Researcher: The target is a RelE/StbE family mRNA interferase toxin from Nostocales: MNKYKIEFSNAASKQLKKLPIKVRTRIQTKIDELADNPRPNGVVKLEDSDNGYRIRVGSYRVLYDIFDDVLLINVVRVGHHKEVYRDE

The starting nanobody is: EVQLVESGGGLVQPGRSLTLSCAASGFISDSTLVGWYRQAPGKQRELVAAIQNGETAYADSVKGRFTISRDNAKNSIYLQMNSLRPEDTALYYCARDNIGSRTGAFVWGQGTQVTVSS

Here is the predicted structure of the unmutated complex.
Amino acid sequence: MNKYKIEFSNAASKQLKKLPIKVRTRIQTKIDELADNPRPNGVVKLEDSDNGYRIRVGSYRVLYDIFDDVLLINVVRVGHHKEVYRDE
Amino acid sequence: EVQLVESGGGLVQPGRSLTLSCAASGFISDSTLVGWYRQAPGKQRELVAAIQNGETAYADSVKGRFTISRDNAKNSIYLQMNSLRPEDTALYYCARDNIGSRTGAFVWGQGTQVTVSS
Repeated sequence: MNKYKIEFSNAASKQLKKLPIKVRTRIQTKIDELADNPRPNGVVKLEDSDNGYRIRVGSYRVLYDIFDDVLLINVVRVGHHKEVYRDE
Repeated sequence: EVQLVESGGGLVQPGRSLTLSCAASGFISDSTLVGWYRQAPGKQRELVAAIQNGETAYADSVKGRFTISRDNAKNSIYLQMNSLRPEDTALYYCARDNIGSRTGAFVWGQGTQVTVSS
């Protein structure tokens, strides 16, 4: 019943796999929820991107693009708030 | 194609035990993140237990009562549930990591119902 398909950049995949298990499971659960609600309460639209958004999960941030015309979410970066940058 | 099929749910009285099983159609290894989630009516799906590389995580509400385990040779994941309470009533889902693909963060099963009632 998912509205949006979700894919991951190579960087986001590597970043998720480095996280402690409890943090990783919490973040991955929140990412899957984006398929039903791509702009949840507390989302921030990124000024330097046409389609870029950020959500917070504890001390971590998830950067992603929304492509409404093709119902696609691309997770770009995942990391601690001091260490996450969009184009790395 | 990876599919997950849960089994072992049922109706039980408070204080009893159940073991849930999850059969995975695809290969799993110690490095594969797998877990159990549950969803009660009107609530969000929540983590119950997860395991990867021998490290476990449990929801605070189930610590000391539930144990996650895996048998990679059988491509199976288990949840031993002891001292069951009415609050444990939920649809229980098996999940395995799916990052690095185009199809979401987890592969989810269809769920098995656990009902704890007098």

Where do they meet?

Modeller: All structures and outcomes here are computed predictions, not assay results. Numbering is sequential along each chain, not an antibody scheme. The site spans the target's strand from Ile6 to Phe8 and neighbouring helices. The binder's Leu33 and CDR2 lie around target Ile21, while CDR3 reaches the strand, Leu16, Lys17, Arg24 and Gln28.

Researcher: Tell me if mutating the binder's threonine 56 to aspartate, tyrosine 58 to glutamine and glycine 104 to arginine compromises binding.

Modeller: Yes, predicted binding is compromised. Gly104's backbone hydrogen bond to target Ile6 disappears, and the arginine rests against target Asp32. The other positions only graze the target, so I suspect 104.

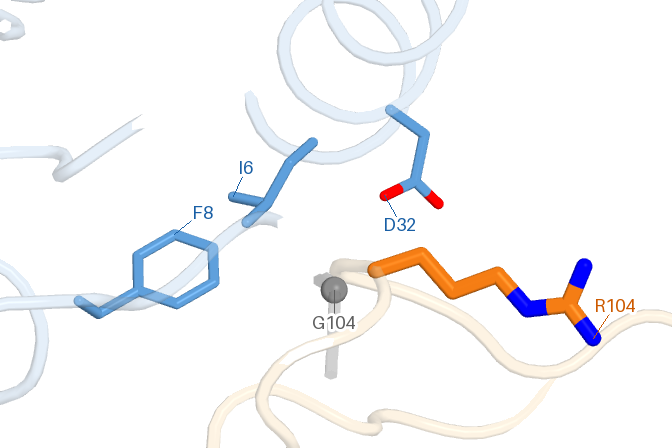
Glycine 104 to arginine near Ile6, Phe8 and Asp32, with the old residue gray, the new orange and the target blue. Each close-up shows one of several predicted models, with close polar atoms joined by dashes; the text goes by what most predictions agree on, which may be fewer bonds.

Researcher: Would alanine 57 to leucine, glycine 100 to glutamate and alanine 105 to histidine tighten or loosen the grip?

Modeller: Tighten it, in the model, making this the running best. Leu57 extends its reach from target Lys22 to Ile21 and Thr25, Glu100 forms a salt bridge with target Lys17, and His105 hydrogen-bonds to target Ile6's backbone. The pose shifts, and binder Tyr37 loses its hydrogen bonds to the target. No single mutation can take the credit.

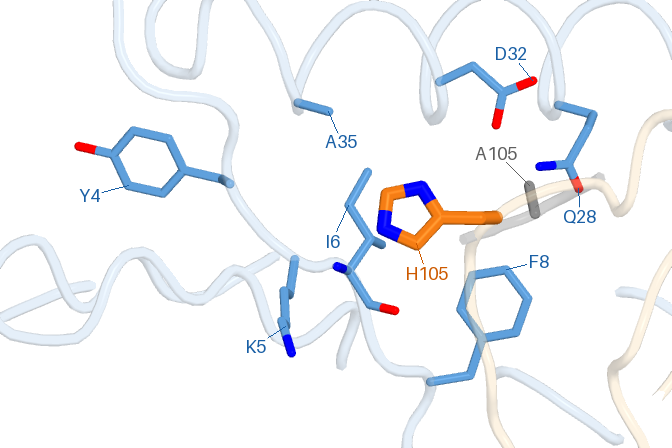
Alanine 105 to histidine near target Ile6, Phe8, Gln28 and Asp32.

Researcher: Does combining aspartate 97 to glutamate, arginine 102 to isoleucine and phenylalanine 106 to tyrosine weaken or strengthen the association?

Modeller: Weakens it greatly in the prediction, leaving no reliable pose. Asp97 pairs with target Arg24, and Arg102 hydrogen-bonds to target Phe8's backbone. A longer acid may fit poorly, and isoleucine's side chain cannot hydrogen-bond.

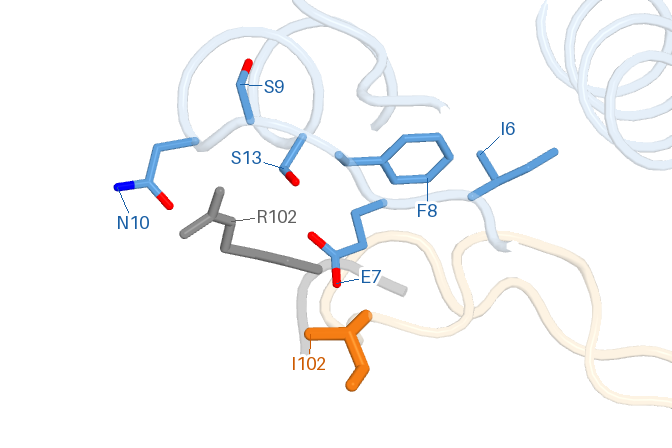
Arginine 102 to isoleucine, overlaid on the earlier pose, near target Phe8 and Ser9.

Researcher: I'm worried leucine 33 to aspartate, threonine 56 to methionine and isoleucine 99 to tryptophan might wreck binding. Should I be?

Modeller: Yes, binding is predicted to worsen sharply, with no credible complex. Aspartate may bury a charge against target Ile21, and tryptophan may overfill Ile99's space by target Phe8 and Leu16.

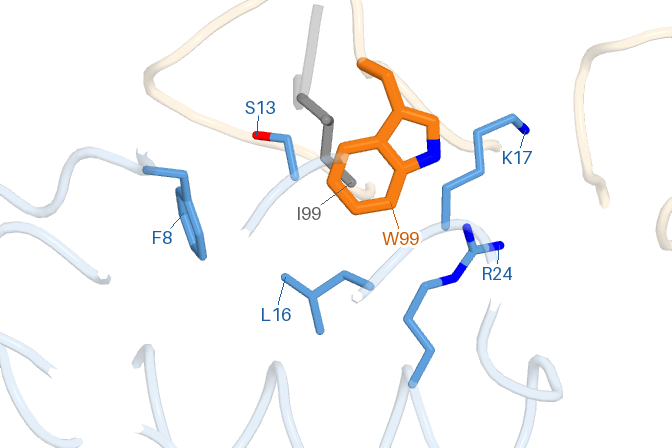
Isoleucine 99 to tryptophan near target Phe8, Leu16 and Lys17.

Researcher: Tell me if asparagine 53 to tyrosine, glycine 104 to leucine and phenylalanine 106 to tyrosine compromise binding.

Modeller: Yes, modelled binding suffers. Tyr106 keeps the contact with target Gln28, but binder positions 104 and 105 lose their hydrogen bonds to target Ile6, which suggests leucine disturbs the loop.

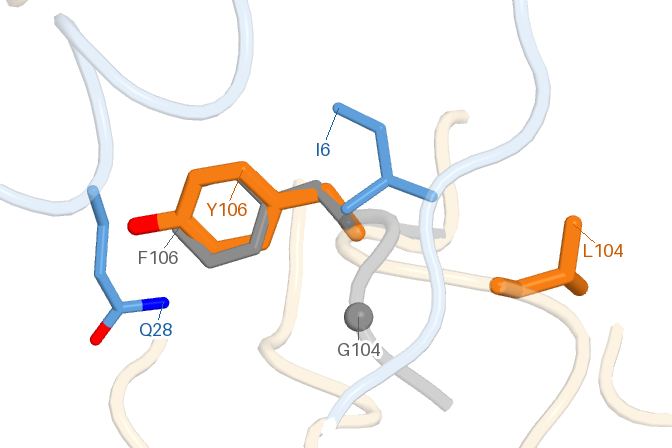
Glycine 104 to leucine and phenylalanine 106 to tyrosine near target Ile6 and Gln28, with the old binder on the new pose.

Researcher: Would glycine 104 to serine alone tighten or loosen the grip?

Modeller: Loosen it, by prediction. Even this small side chain costs the position its backbone bonds to target Ile6 and Gln28. Glycine probably permits a closer approach or an unusual backbone shape.

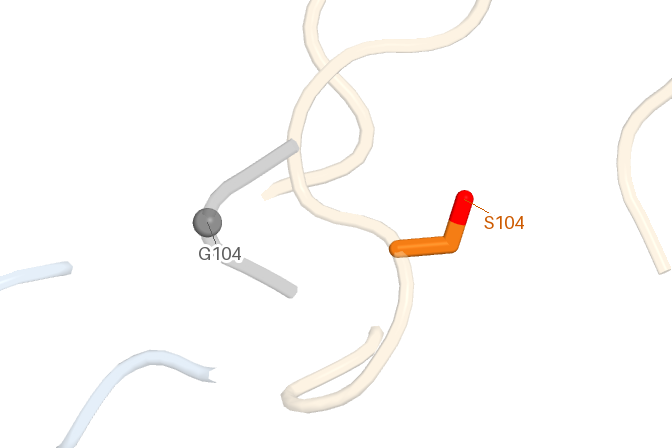
Glycine 104 to serine, with the old binder on the new pose.

Researcher: Do leucine 33 to glutamate, glutamate 55 to isoleucine and arginine 102 to glutamine weaken or strengthen the association?

Modeller: They weaken the computed association severely, and the binder's placement becomes uncertain. Leu33's nonpolar packing and Glu55's hydrogen bond at target Ile21 are at risk, as is Arg102's hold on target Phe8.

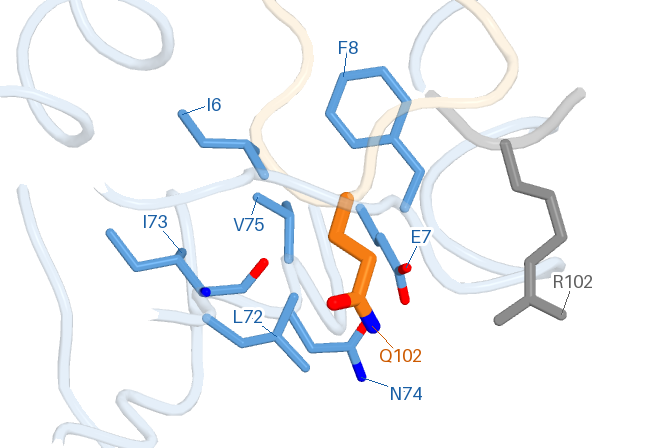
Arginine 102 to glutamine, overlaid on the earlier pose, near target Glu7 and Phe8.

Researcher: Should I worry that isoleucine 99 to glutamine might wreck binding?

Modeller: Yes, expected binding is far worse, without a dependable pose. Ile99 nestles among target Phe8, Ser13, Leu16 and Lys17, where a polar amide probably suits the largely nonpolar surface badly.

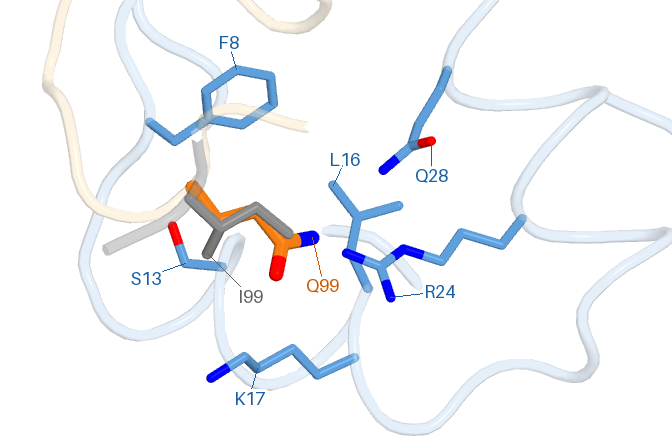
Isoleucine 99 to glutamine near target Phe8 and Leu16.

Researcher: Tell me if isoleucine 28 to leucine, glycine 104 to valine and histidine 105 to alanine compromise binding.

Modeller: Yes, predicted binding declines. Ala105 gains packing against target Ile31 and Asp32, but Val104 loses glycine's backbone bonds, the likelier cause. Binder position 28 makes no lasting contact either way.

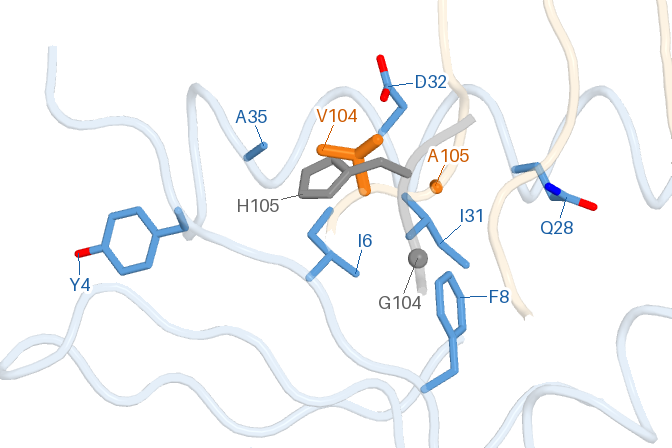
Histidine 105 to alanine and glycine 104 to valine near target Ile6, Ile31 and Asp32.

Researcher: Would threonine 56 to valine, threonine 103 to tyrosine and glycine 104 to leucine tighten or loosen the grip?

Modeller: Loosen it drastically, says the model, which cannot place the binder confidently. Both threonines only brush the target, so losing Gly104, with added bulk next door, is a plausible reason.

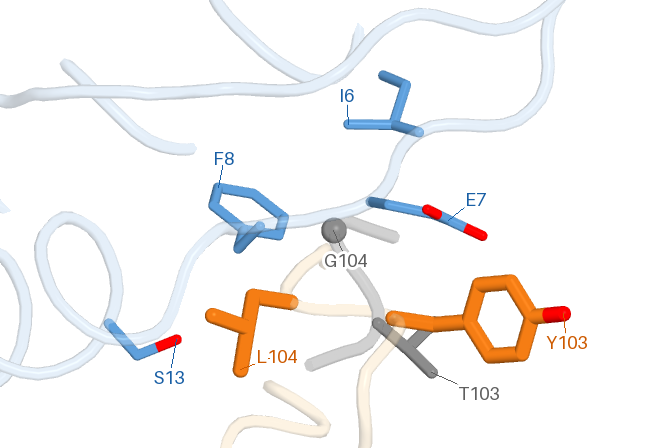
Glycine 104 to leucine and threonine 103 to tyrosine near target Ile6 and Phe8.

Researcher: Does glutamate 100 to tyrosine weaken or strengthen the association?

Modeller: Weakens it greatly, with no trustworthy pose predicted. Neutral tyrosine cannot form the salt bridge to target Lys17, so that pairing appears important, though the ring's bulk may also hurt.

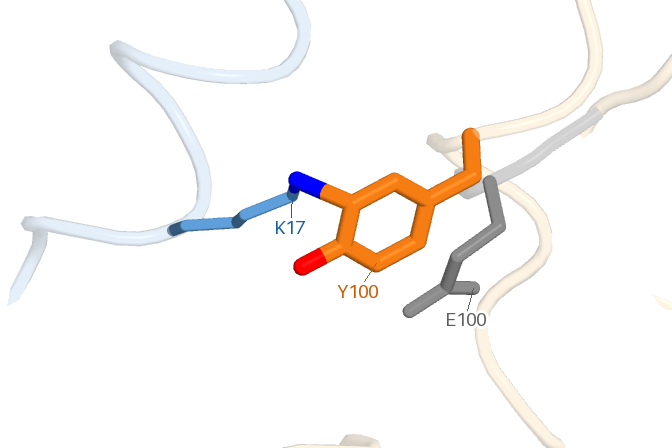
Glutamate 100 to tyrosine near target Lys17.

Researcher: I'm worried about isoleucine 99 to tyrosine, glycine 104 to valine and phenylalanine 106 to tyrosine. Should I be?

Modeller: Yes, computed binding falls steeply, and no clear complex emerges. Tyr99 may crowd target Phe8 and Leu16, while Val104 may disrupt the pairing with target Ile6.

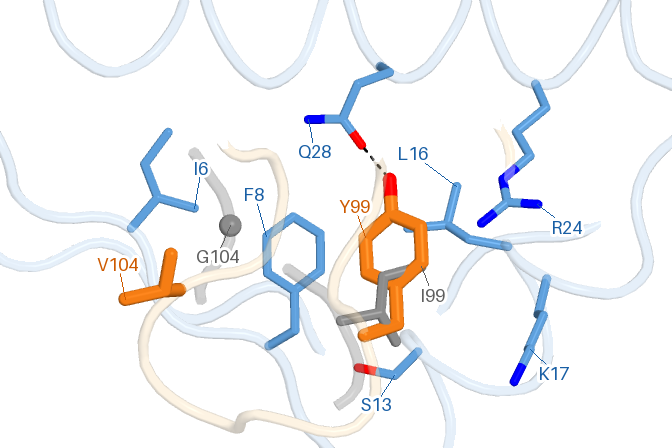
Isoleucine 99 to tyrosine and glycine 104 to valine near target Ile6, Phe8 and Leu16.

Researcher: Tell me if leucine 57 to isoleucine, glutamate 100 to tryptophan and arginine 102 to glutamine compromise binding.

Modeller: Yes, modelled binding is badly compromised and the pose unresolved. Removing the acid opposite target Lys17 could suffice, although the other mutations also alter contacting residues.

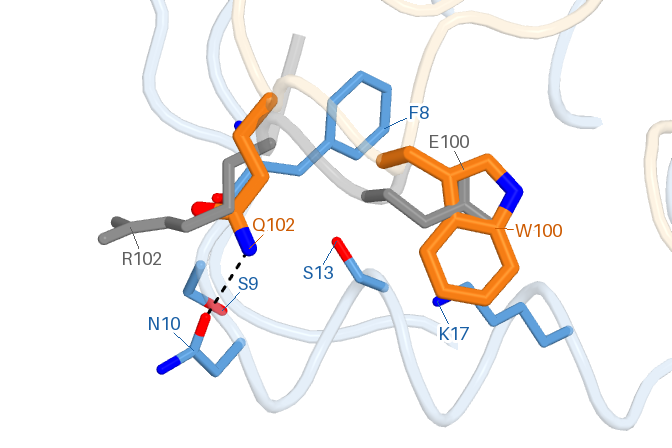
Arginine 102 to glutamine and glutamate 100 to tryptophan near target Phe8 and Lys17.

Researcher: Would glutamate 55 to threonine, isoleucine 99 to leucine and glycine 104 to serine tighten or loosen the grip?

Modeller: The predicted grip is much looser, with no convincing pose. Ser104 is unfavorable alone, and threonine may be too short for Glu55's bond to target Ile21's backbone. This round cannot separate out Leu99's effect.

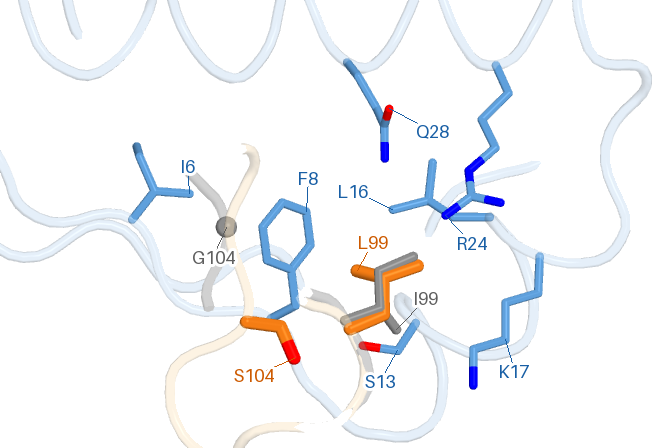
Isoleucine 99 to leucine and glycine 104 to serine near target Ile6, Phe8 and Leu16.

Researcher: Does glutamine 52 to alanine weaken or strengthen the association?

Modeller: Strengthens it, by prediction, and this becomes the running best. Position 52 gives up packing against target Ile21, but the binder's Ser31 backbone now bonds to target Arg24, and its Leu33 and Asp97 engage target Gln28. The smaller side chain may let these neighbours settle closer, though some CDR3 hydrogen bonds are lost.

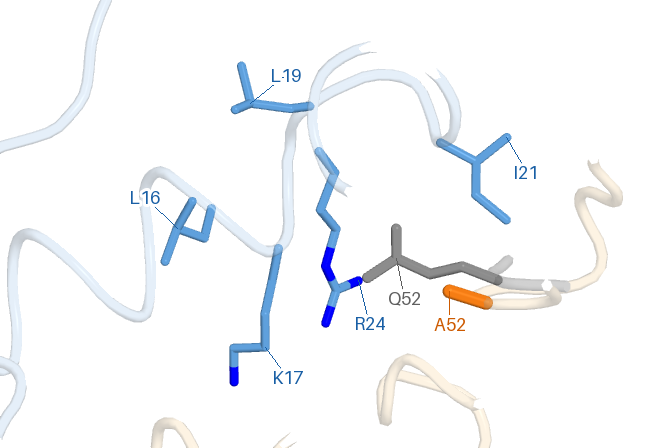
Glutamine 52 to alanine near target Ile21 and Arg24.

Researcher: Should I worry that aspartate 97 to isoleucine might wreck binding?

Modeller: Yes, binding is predicted to be far weaker. Isoleucine still touches target Gln28, but loses the hydrogen bond to it and the salt bridge with target Arg24. Packing apparently cannot replace them.

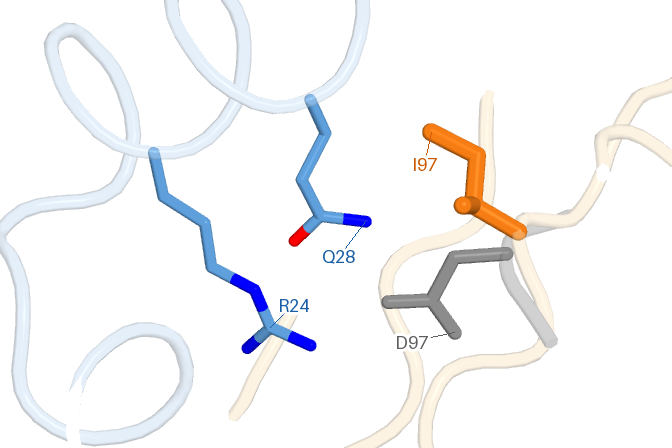
Aspartate 97 to isoleucine near target Arg24 and Gln28.

Researcher: Tell me if threonine 103 to valine compromises binding.

Modeller: No, modelled binding is about the same, and the running best keeps threonine. Both similarly sized residues merely skim target Ile6. Binder Arg102 loses a salt bridge to target Glu7, seemingly at little cost.

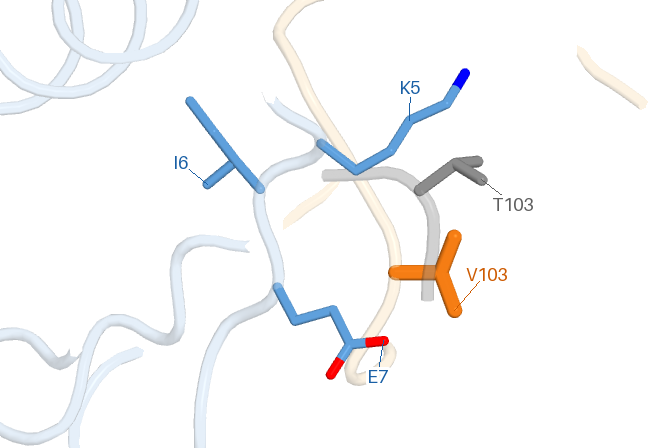
Threonine 103 to valine near target Lys5, Ile6 and Glu7.

Researcher: Would isoleucine 51 to aspartate, isoleucine 99 to leucine and histidine 105 to alanine tighten or loosen the grip?

Modeller: Tighten it, in the model, giving a new running best. Ala105 fits against target Phe8, Gln28, Ile31 and Asp32, Leu99 preserves the nonpolar packing, and Asp51 hardly meets the target. Binder Tyr37 regains its bond to target Thr29, and Arg102 its backbone pairing with target Phe8. Alanine's fit may help, but its effect is not isolated.

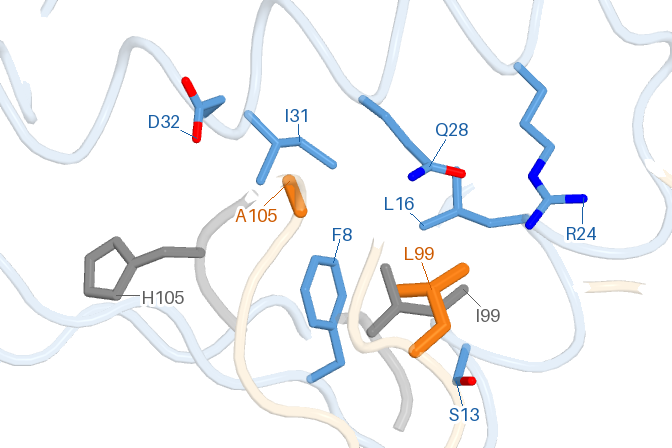
Isoleucine 99 to leucine and histidine 105 to alanine near target Phe8, Leu16 and Ile31.

Researcher: Which design is best overall?

Modeller: That one, predicted to bind far better than the start, with a confident interface: EVQLVESGGGLVQPGRSLTLSCAASGFISDSTLVGWYRQAPGKQRELVAADANGETLYADSVKGRFTISRDNAKNSIYLQMNSLRPEDTALYYCARDNLESRTGAFVWGQGTQVTVSS

It carries Asp51, Ala52, Leu57, Leu99 and Glu100, with position 105 back at alanine.

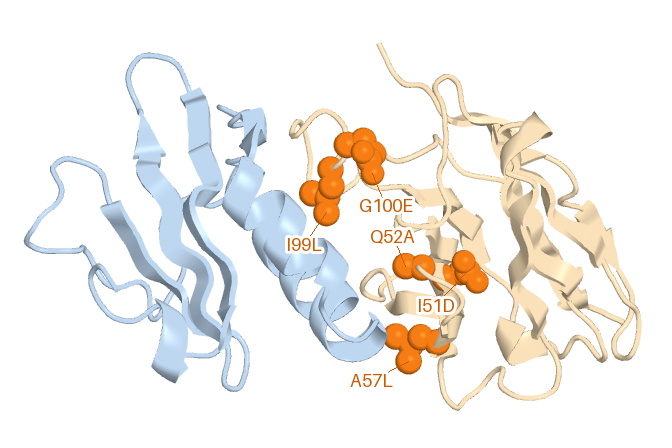
The final complex, target pale blue and binder pale orange, with side chains differing from the start as orange spheres.

Researcher: What does this target want from a binder?

Modeller: The predictions favor acids at binder positions 97 and 100, facing target Arg24 and Lys17, and isoleucine or leucine at 99 against target Phe8 and Leu16. They favor glycine at 104 for backbone pairing with target Ile6, and a small residue at 52.

Evidence elsewhere comes only from combined mutations. It supports nonpolar Leu33 and Leu57 around target Ile21, Arg102 along the target's strand, and compact Ala105 by target Ile31.

The predictions argue against any side chain at 104, losing either acid, or glutamine at 99, and less directly against aromatic rings at 99 or acids at 33.